Researcher: How does a binder grip a patch where a helix runs into a loop, and glycine, alanine and proline leave few long side chains to hold? That is the problem at this site on the Streptomyces quinol monooxygenase YgiN, and the binder is a 72-residue miniprotein.

Target: MPVVIVAHLMAKPGQEGLVEKVFREAVPEVHAERGCSRYSLHKKAGSDGHFVMVEKWDSEQDLQAHREGAVMARVGKALGAALEGPPDVVVLEALPAGEPGKGAL

Starting binder: SAEELNKMSMEELIKILAEAIEAEDDELIAAALDALKQYVDESTVMYLGWLIDGGISPEEIDKIIRKYAKPQ

Structure prediction before any mutation:
């Protein structure tokens, strides 16, 4: 069953550029991982350091492999000290409606 | 063992994690972090793992665990 995630990450003041750089470099590598249907980097409009990752994984197993994988290990090592605290990870339950291409991720 | 760790209090796990970090015992670090899911959210456990890999002190880990502990 597919898994949809919205993760909020808050960069420490002065670390915003580092956080963006690390994620911009990681995104193409994550796209190559098994079961990655979406890994889309955003920043909250108007913020300096509020990042949002929108993710879709084909299965929980694929998500777990991503979390344990080398790309995330490298990202975590580079960013751990640059974040204000734990990412706020929201696992979503889909409520599909309307056209599939518009009403579901 | 995982069974023994899952029966421990948050304070006991914090102590074990601090000792494991000082000893550079990667298996025990991973096991203690997994058991800490009883007391903090999984995203907090992942964040702690990132900080430990980056060389954060056990004292700072203690502060983070206490700050993000689930309500009891």
């Amino acid at each position: 069953m597919p898994v949809v995630i919205v993760a909020h990450l808050m960069a420490k003041p002065g670390q915003e550029g580092l956080v963006e750089k690390v994620f911009r470099e990681a995104v193409p590598e994550v796209h190559a991982e098994r079961g990655c249907s979406r890994y889309s980097l955003h920043k909250k409009a108007g913020s300096d350091g509020h990042f949002v990752m929108v993710e879709k994984w084909d299965s929980e197993q694929d998500l777990q492999a991503h979390r344990e994988g080398a790309v995330m290990a490298r990202v975590g090592k580079a960013l751990g000290a640059a974040l204000e605290g734990p990412p706020d990870v929201v696992v979503l339950e889909a409520l599909p409606a309307g056209e599939p291409g518009k009403g579901a991720l | 063992s995982a069974e023994e760790l899952n029966k421990m209090s948050m304070e006991e796990l914090i102590k074990i994690l601090a000792e494991a970090i000082e000893a550079e015992d990667d298996e025990l670090i991973a096991a203690a972090l997994d058991a800490l899911k009883q007391y903090v959210d999984e995203s907090t456990v992942m964040y702690l793992g990132w900080l430990i890999d980056g060389g954060i002190s056990p004292e700072e880990i203690d502060k983070i665990i206490r700050k993000y502990a689930k309500p009891q």

Modeller: All structures and binding effects here are model predictions, and none is an experimental finding. The binder starts with its fourth helix against the site. Its Y47 lies along target G85, P86 and P87, while W50 covers target M72, G76, G80, L83 and P87. Binder L51 meets target G80, and S43 hydrogen-bonds to the P87 backbone and touches V89. Binder T44 and, from the fifth helix, Y68 rest against target P86.

Researcher: The starting design is our parent, the best so far. What does Y47→M + L51→F + D53→S + Y68→N do to it?

Modeller: It comes out far behind in the prediction, with no reliable placement on the target. The candidate gives up both tyrosine rings at target P86, enlarges the side chain over G80 and removes a charge near K77. Losing the rings may matter, but the mutations cannot be judged separately here.

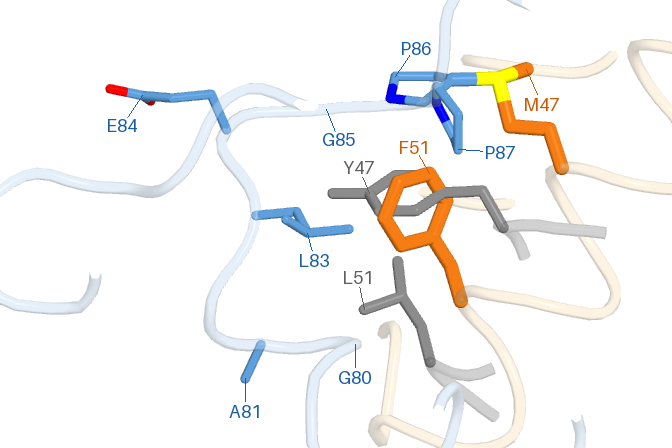
Binder Y47→M and L51→F near target G80, A81 and L83 to P87, with old side chains in gray, new ones in orange and target residues in blue. Here and below, any dashes link polar atoms that lie close in one sampled model; the text follows the consensus of the predictions, so the two can differ.

Researcher: And Y47→W alone?

Modeller: That is predicted to strengthen binding greatly. Tryptophan keeps the tyrosine's contacts with target G85, P86 and P87, extends to L83 and E84, and hydrogen-bonds to the G80 backbone. The indole probably suits this loop because it offers both a broad face for prolines and an NH for a backbone carbonyl. Binder L51 also gains target A81, while S43 loses V89. This candidate becomes the parent.

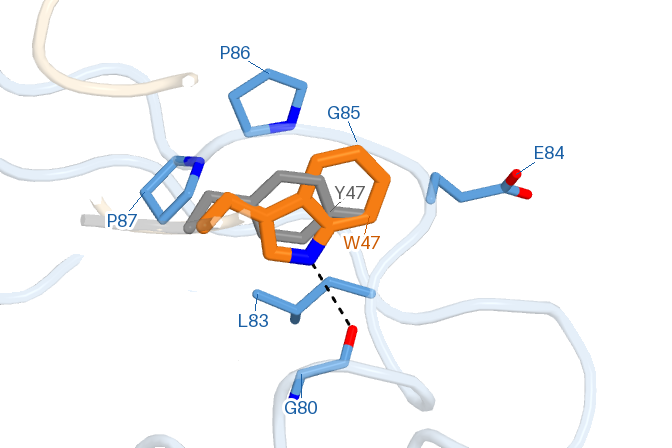
Binder Y47→W beside target G80 and the L83 to P87 loop.

Researcher: What about W47→M?

Modeller: It underperforms badly in silico, and the binder has no dependable pose. Methionine is hydrophobic, but it has neither a flat ring for the target loop nor a donor for the G80 backbone. Hydrophobicity alone seems insufficient here.

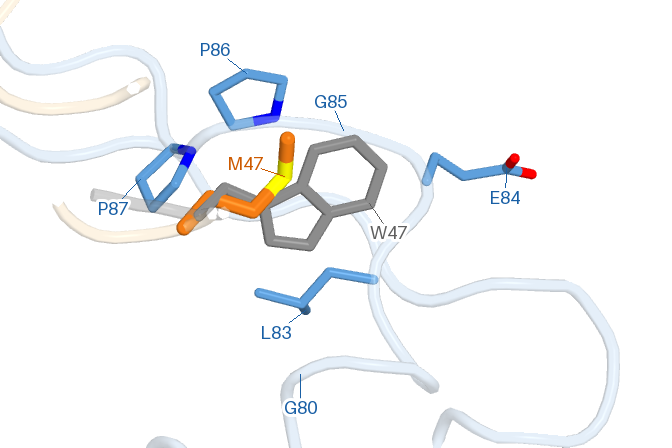
Binder W47→M with target G80 and L83 to P87.

Researcher: How does S43→P + W47→L + W50→D + L51→M fare?

Modeller: Far behind in the prediction, with the binding mode left uncertain. Both binder tryptophans go, and an aspartate takes the position facing target M72 and L83, where burying a charge would be costly. Proline also removes the hydroxyl that could bond to the P87 backbone, and methionine changes the fit over G80 and A81. Any of these could contribute.

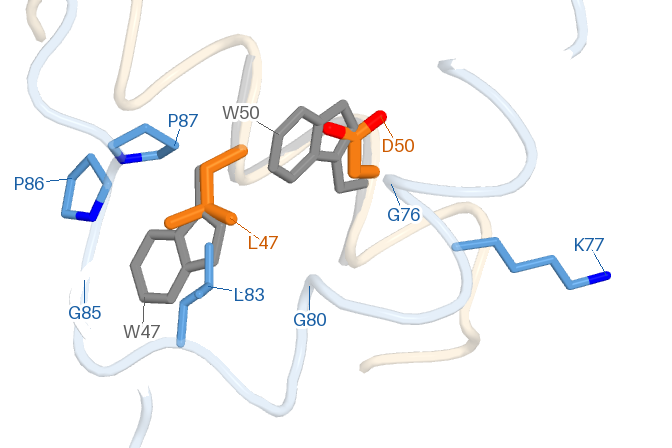
Binder W47→L and W50→D, laid onto the parent's pose, near target G76, K77, G80, L83 and G85 to P87.

Researcher: Suppose the mutation is W47→S.

Modeller: Binding is predicted to weaken sharply, and no trustworthy pose emerges. Serine can donate a hydrogen bond, but it is probably too short to reach target G80, and it cannot cover the loop as the indole does.

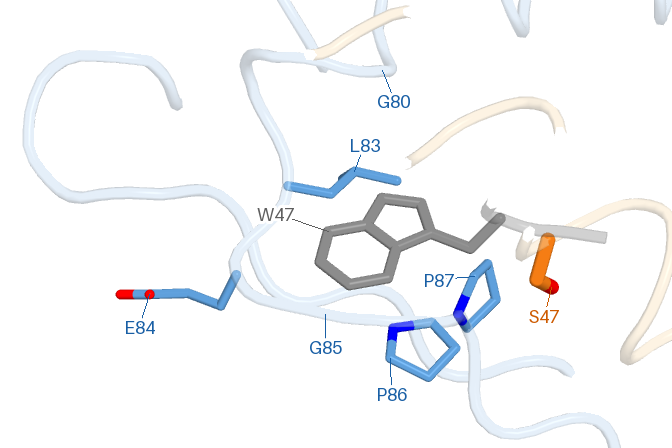
Binder W47→S facing target G80 and L83 to P87.

Researcher: What happens with Y68→G in the fifth helix?

Modeller: The candidate underperforms by a wide margin in silico. Tyrosine lies against target P86, and glycine makes no lasting contact. The ring may help enclose that proline, though glycine could also loosen the binder's own helix.

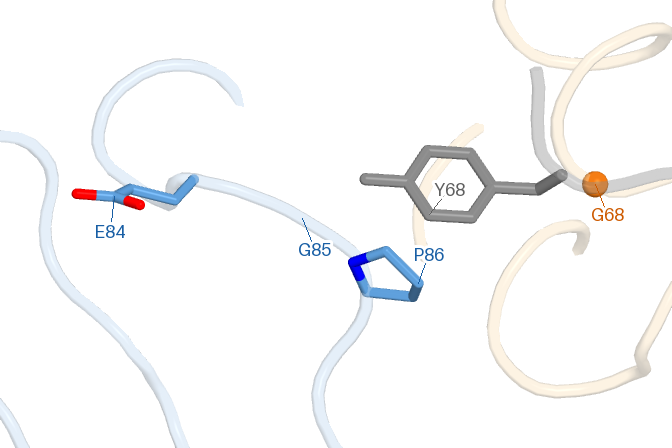
Binder Y68→G near target E84, G85 and P86.

Researcher: And D53→S by itself?

Modeller: It comes out ahead in the prediction and becomes the parent. Aspartate only grazes target K77, and serine grazes both G76 and K77. An acid near a lysine looks attractive, but no salt bridge appears. A small neutral group may be cheaper to bring against the target helix, though such faint contacts leave the reason open.

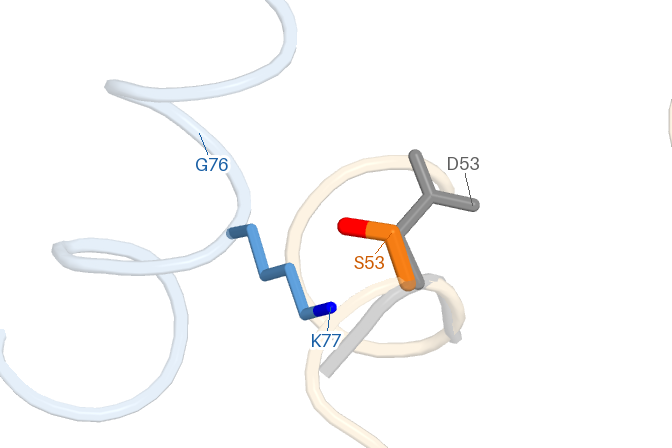
Binder D53→S beside target G76 and K77.

Researcher: Does V45→A change anything?

Modeller: It comes out about level in the prediction. Although position 45 is in the binder's fourth helix, neither side chain engages the target. The parent keeps its valine.

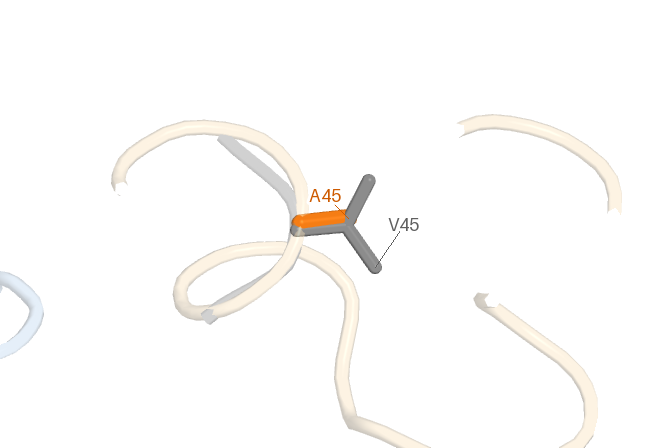
Binder V45→A, with no target residue close enough to draw.

Researcher: What about Q38→N + V45→A + I56→E + K70→L?

Modeller: This candidate outperforms the parent in silico, and all its mutations carry forward. Position 38 is in the binder's third helix, and 56 and 70 are in loops. None of the mutated residues holds a contact with the target before or after, so the interface does not explain the gain. V45→A was neutral alone, and the others cannot be separated.

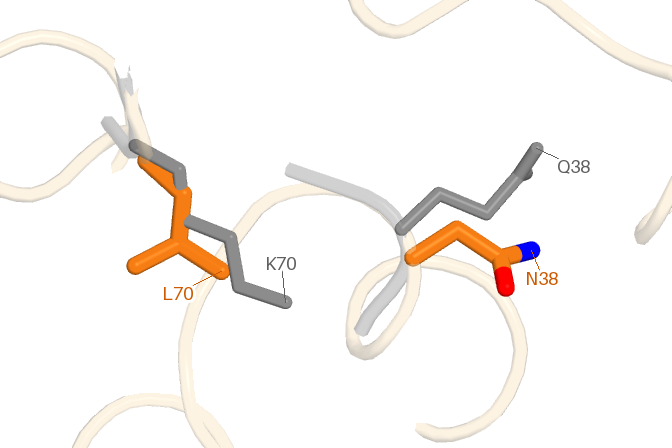
Binder Q38→N and K70→L, with no target residue near enough to show.

Researcher: How does W50→T do?

Modeller: It is predicted to weaken binding greatly. Tryptophan spans target M72, G76, G80, L83 and P87, whereas threonine reaches only G76. Binder M46, which touches P87 in the parent, loses that contact too. The target's glycines presumably leave room that a large ring fills, linking the helix to the loop.

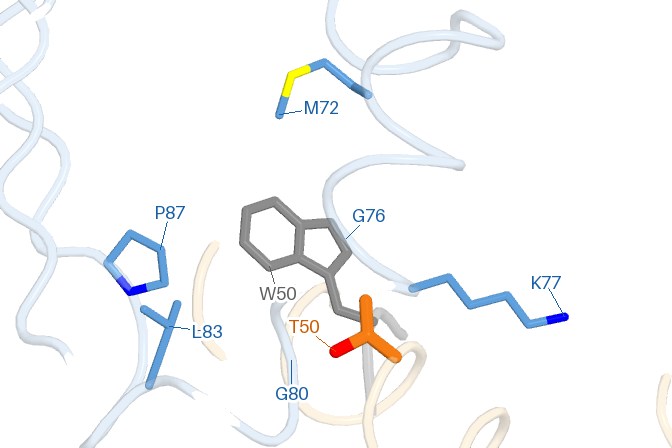
Binder W50→T among target M72, G76, K77, G80, L83 and P87.

Researcher: What does S43→Q give?

Modeller: Essentially a tie in the prediction. The hydrogen bond to the target P87 backbone disappears, and glutamine lies against V89 instead. One contact may offset the other, and serine stays.

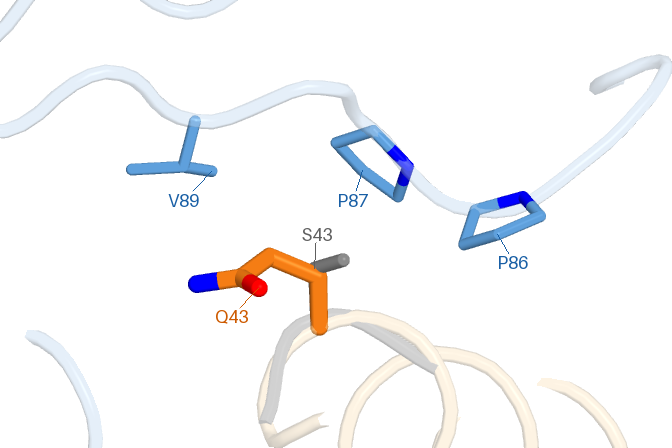
Binder S43→Q near target P86, P87 and V89.

Researcher: And a nonpolar residue there, S43→L?

Modeller: It performs about the same as the parent in silico. Leucine also trades the P87 hydrogen bond for contact with target V89. Matching that valine with a hydrophobic side chain brings no evident advantage, so it is not kept.

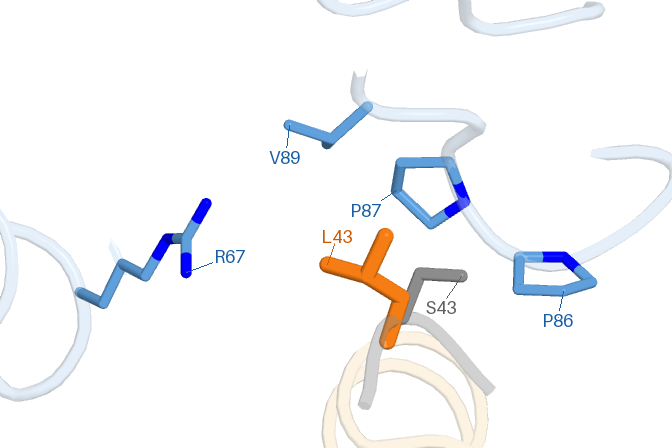
Binder S43→L with target R67, P86, P87 and V89.

Researcher: Take I16→V + W47→Y + S53→D + D62→E.

Modeller: That falls far behind in the prediction. Tyrosine retains target G85 to P87 but loses L83, E84 and the G80 hydrogen bond, and aspartate no longer brushes G76 or K77. Binder M46 comes off P87 and L51 off A81. Binder E42 gains a salt bridge to target R67 and S43 reaches V89, without making up the difference. Positions 16 and 62 do not engage the target, so the likely cause is the reversal of two favorable mutations, in unknown shares.

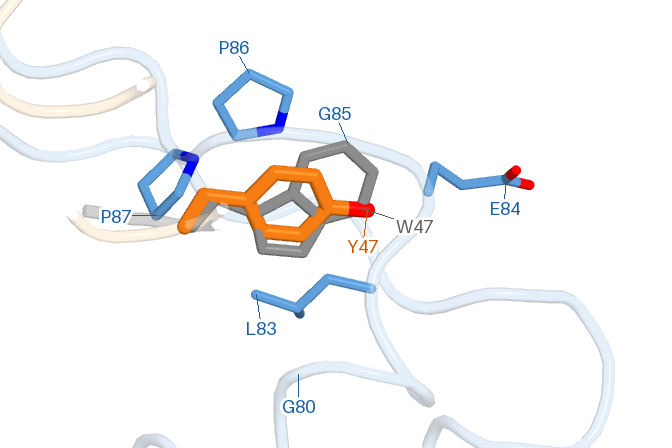
Binder W47→Y beside target G80 and L83 to P87.

Researcher: What does S53→W do?

Modeller: It underperforms in silico. Serine only skims target G76 and K77, while tryptophan makes fuller contact with A73 and K77. Added contact is no gain here, perhaps because this edge of the interface accommodates bulk poorly.

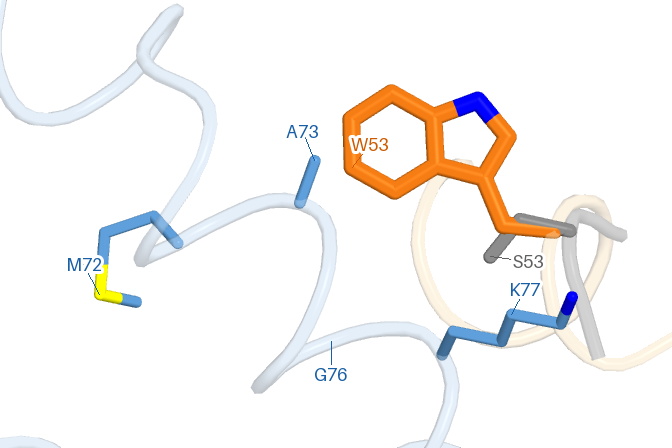
Binder S53→W near target M72, A73, G76 and K77.

Researcher: And S53→V?

Modeller: Valine is also predicted to weaken binding. It rests against target K77 but loses the light touch on G76. Since serine beats aspartate, tryptophan and valine, the position seems to prefer something small, polar and uncharged.

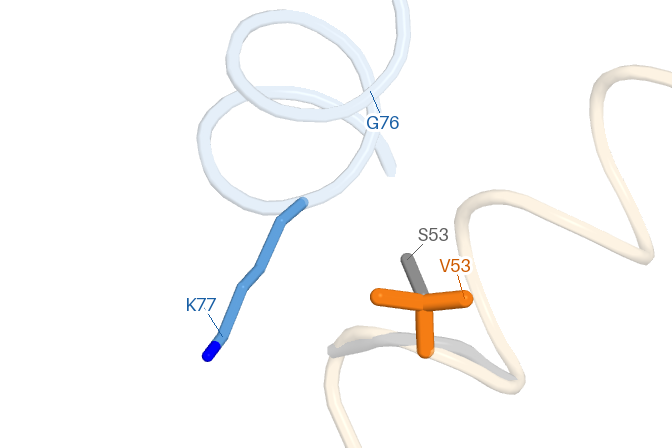
Binder S53→V next to target G76 and K77.

Researcher: What about the neighboring G54→N?

Modeller: It comes out a long way behind in the prediction. Glycine just brushes target K77, and asparagine comes near G80 and A81 as well, while binder L51 loses A81. The salt bridge from binder E42 to target R67 reappears, as does S43 against V89. My inference is that a side chain here crowds the target helix and shifts the binder.

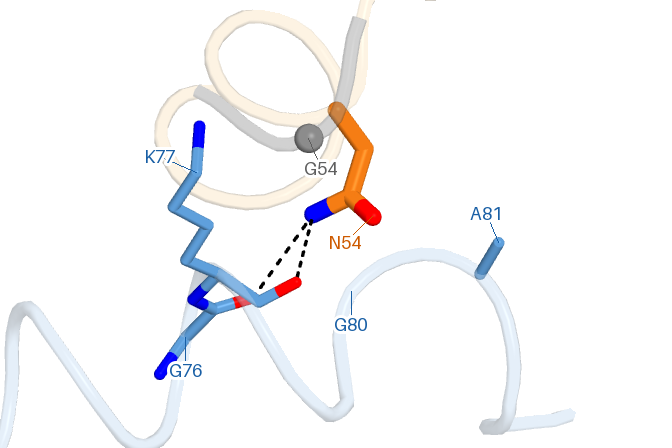
Binder G54→N facing target G76, K77, G80 and A81.

Researcher: How does N6→M + S43→N + W47→Y + G54→A compare?

Modeller: It underperforms the parent in silico. Tyrosine again gives up target L83, E84 and the G80 hydrogen bond, and asparagine swaps the P87 bond for contact with V89. Alanine edges toward G80 and A81, and position 6 stays off the target. Binder S53 settles against K77, but W50 loses G80 and L51 loses A81. The mutations at 47 and 54 are plausible causes, though neither is isolated.

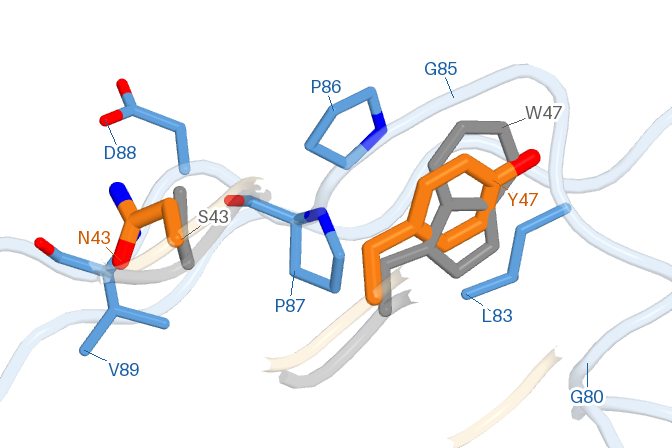
Binder W47→Y and S43→N near target G80, L83 and G85 to V89.

Researcher: And S43→A?

Modeller: Predicted binding is essentially unchanged, so serine remains. Alanine cannot make the hydrogen bond and only skims target P86, P87 and V89. Together with glutamine and leucine, this suggests the bond is dispensable.

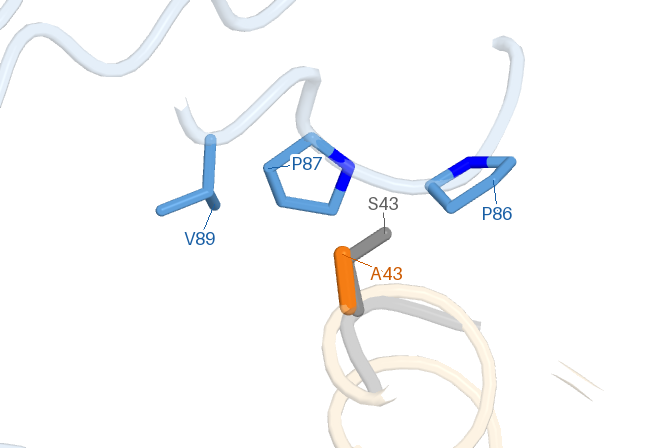
Binder S43→A beside target P86, P87 and V89.

Researcher: What does L51→Y do?

Modeller: It is predicted to weaken binding substantially. Tyrosine touches target G80 and A81 as leucine does, but binder W50 loses M72, G80 and P87. The larger ring probably pries its neighbor away, and a gained salt bridge between binder E42 and target R67 does not compensate.

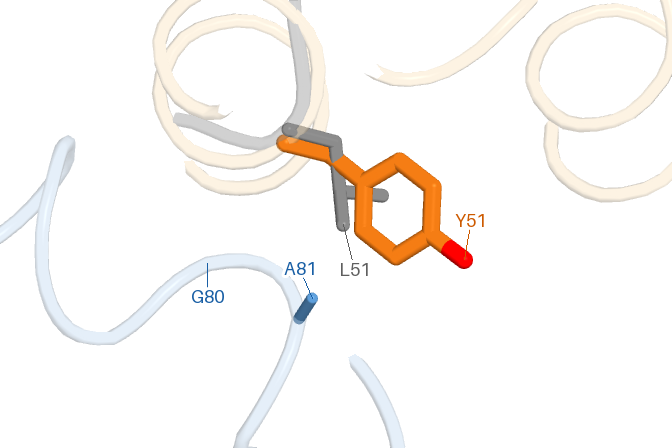
Binder L51→Y against target G80 and A81.

Researcher: Which design is best overall?

Modeller: The one carrying Q38→N + V45→A + Y47→W + D53→S + I56→E + K70→L. It comes out far ahead of the start in the prediction, with a confidently modelled interface.

Final binder: SAEELNKMSMEELIKILAEAIEAEDDELIAAALDALKNYVDESTAMWLGWLISGGESPEEIDKIIRKYALPQ

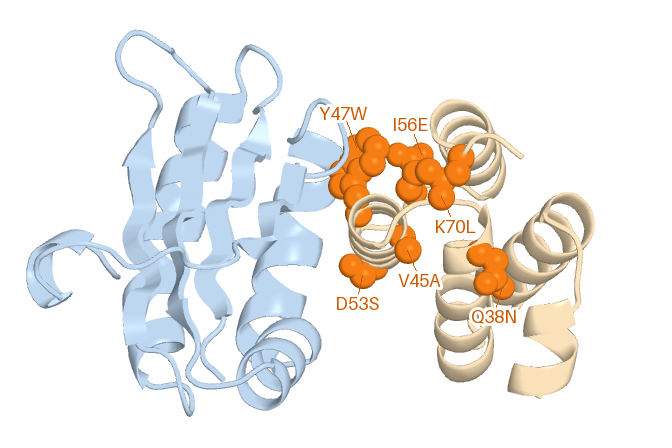
The whole final complex, with the target in pale blue, the binder in pale orange and side chains that differ from the start as orange spheres.

Researcher: So what does this target want from a binder?

Modeller: The predictions favor broad rings laid against its glycines and prolines. Tryptophan at binder position 47 covers the target's L83 to P87 loop and hydrogen-bonds to the G80 backbone, while tryptophan at 50 links that loop to the helix bearing M72 and G76. Tyrosine at 68 flanks target P86, and M46 adds contact with P87.

Beside those rings, the predictions favor modest size: leucine at binder position 51, serine at 53 and glycine at 54. Position 43 accepts serine, alanine, glutamine or leucine. They disfavor shrinking the aromatic anchors, adding bulk against the target helix, or trading close fit for a salt bridge to target R67, which appears only in candidates that come out far behind.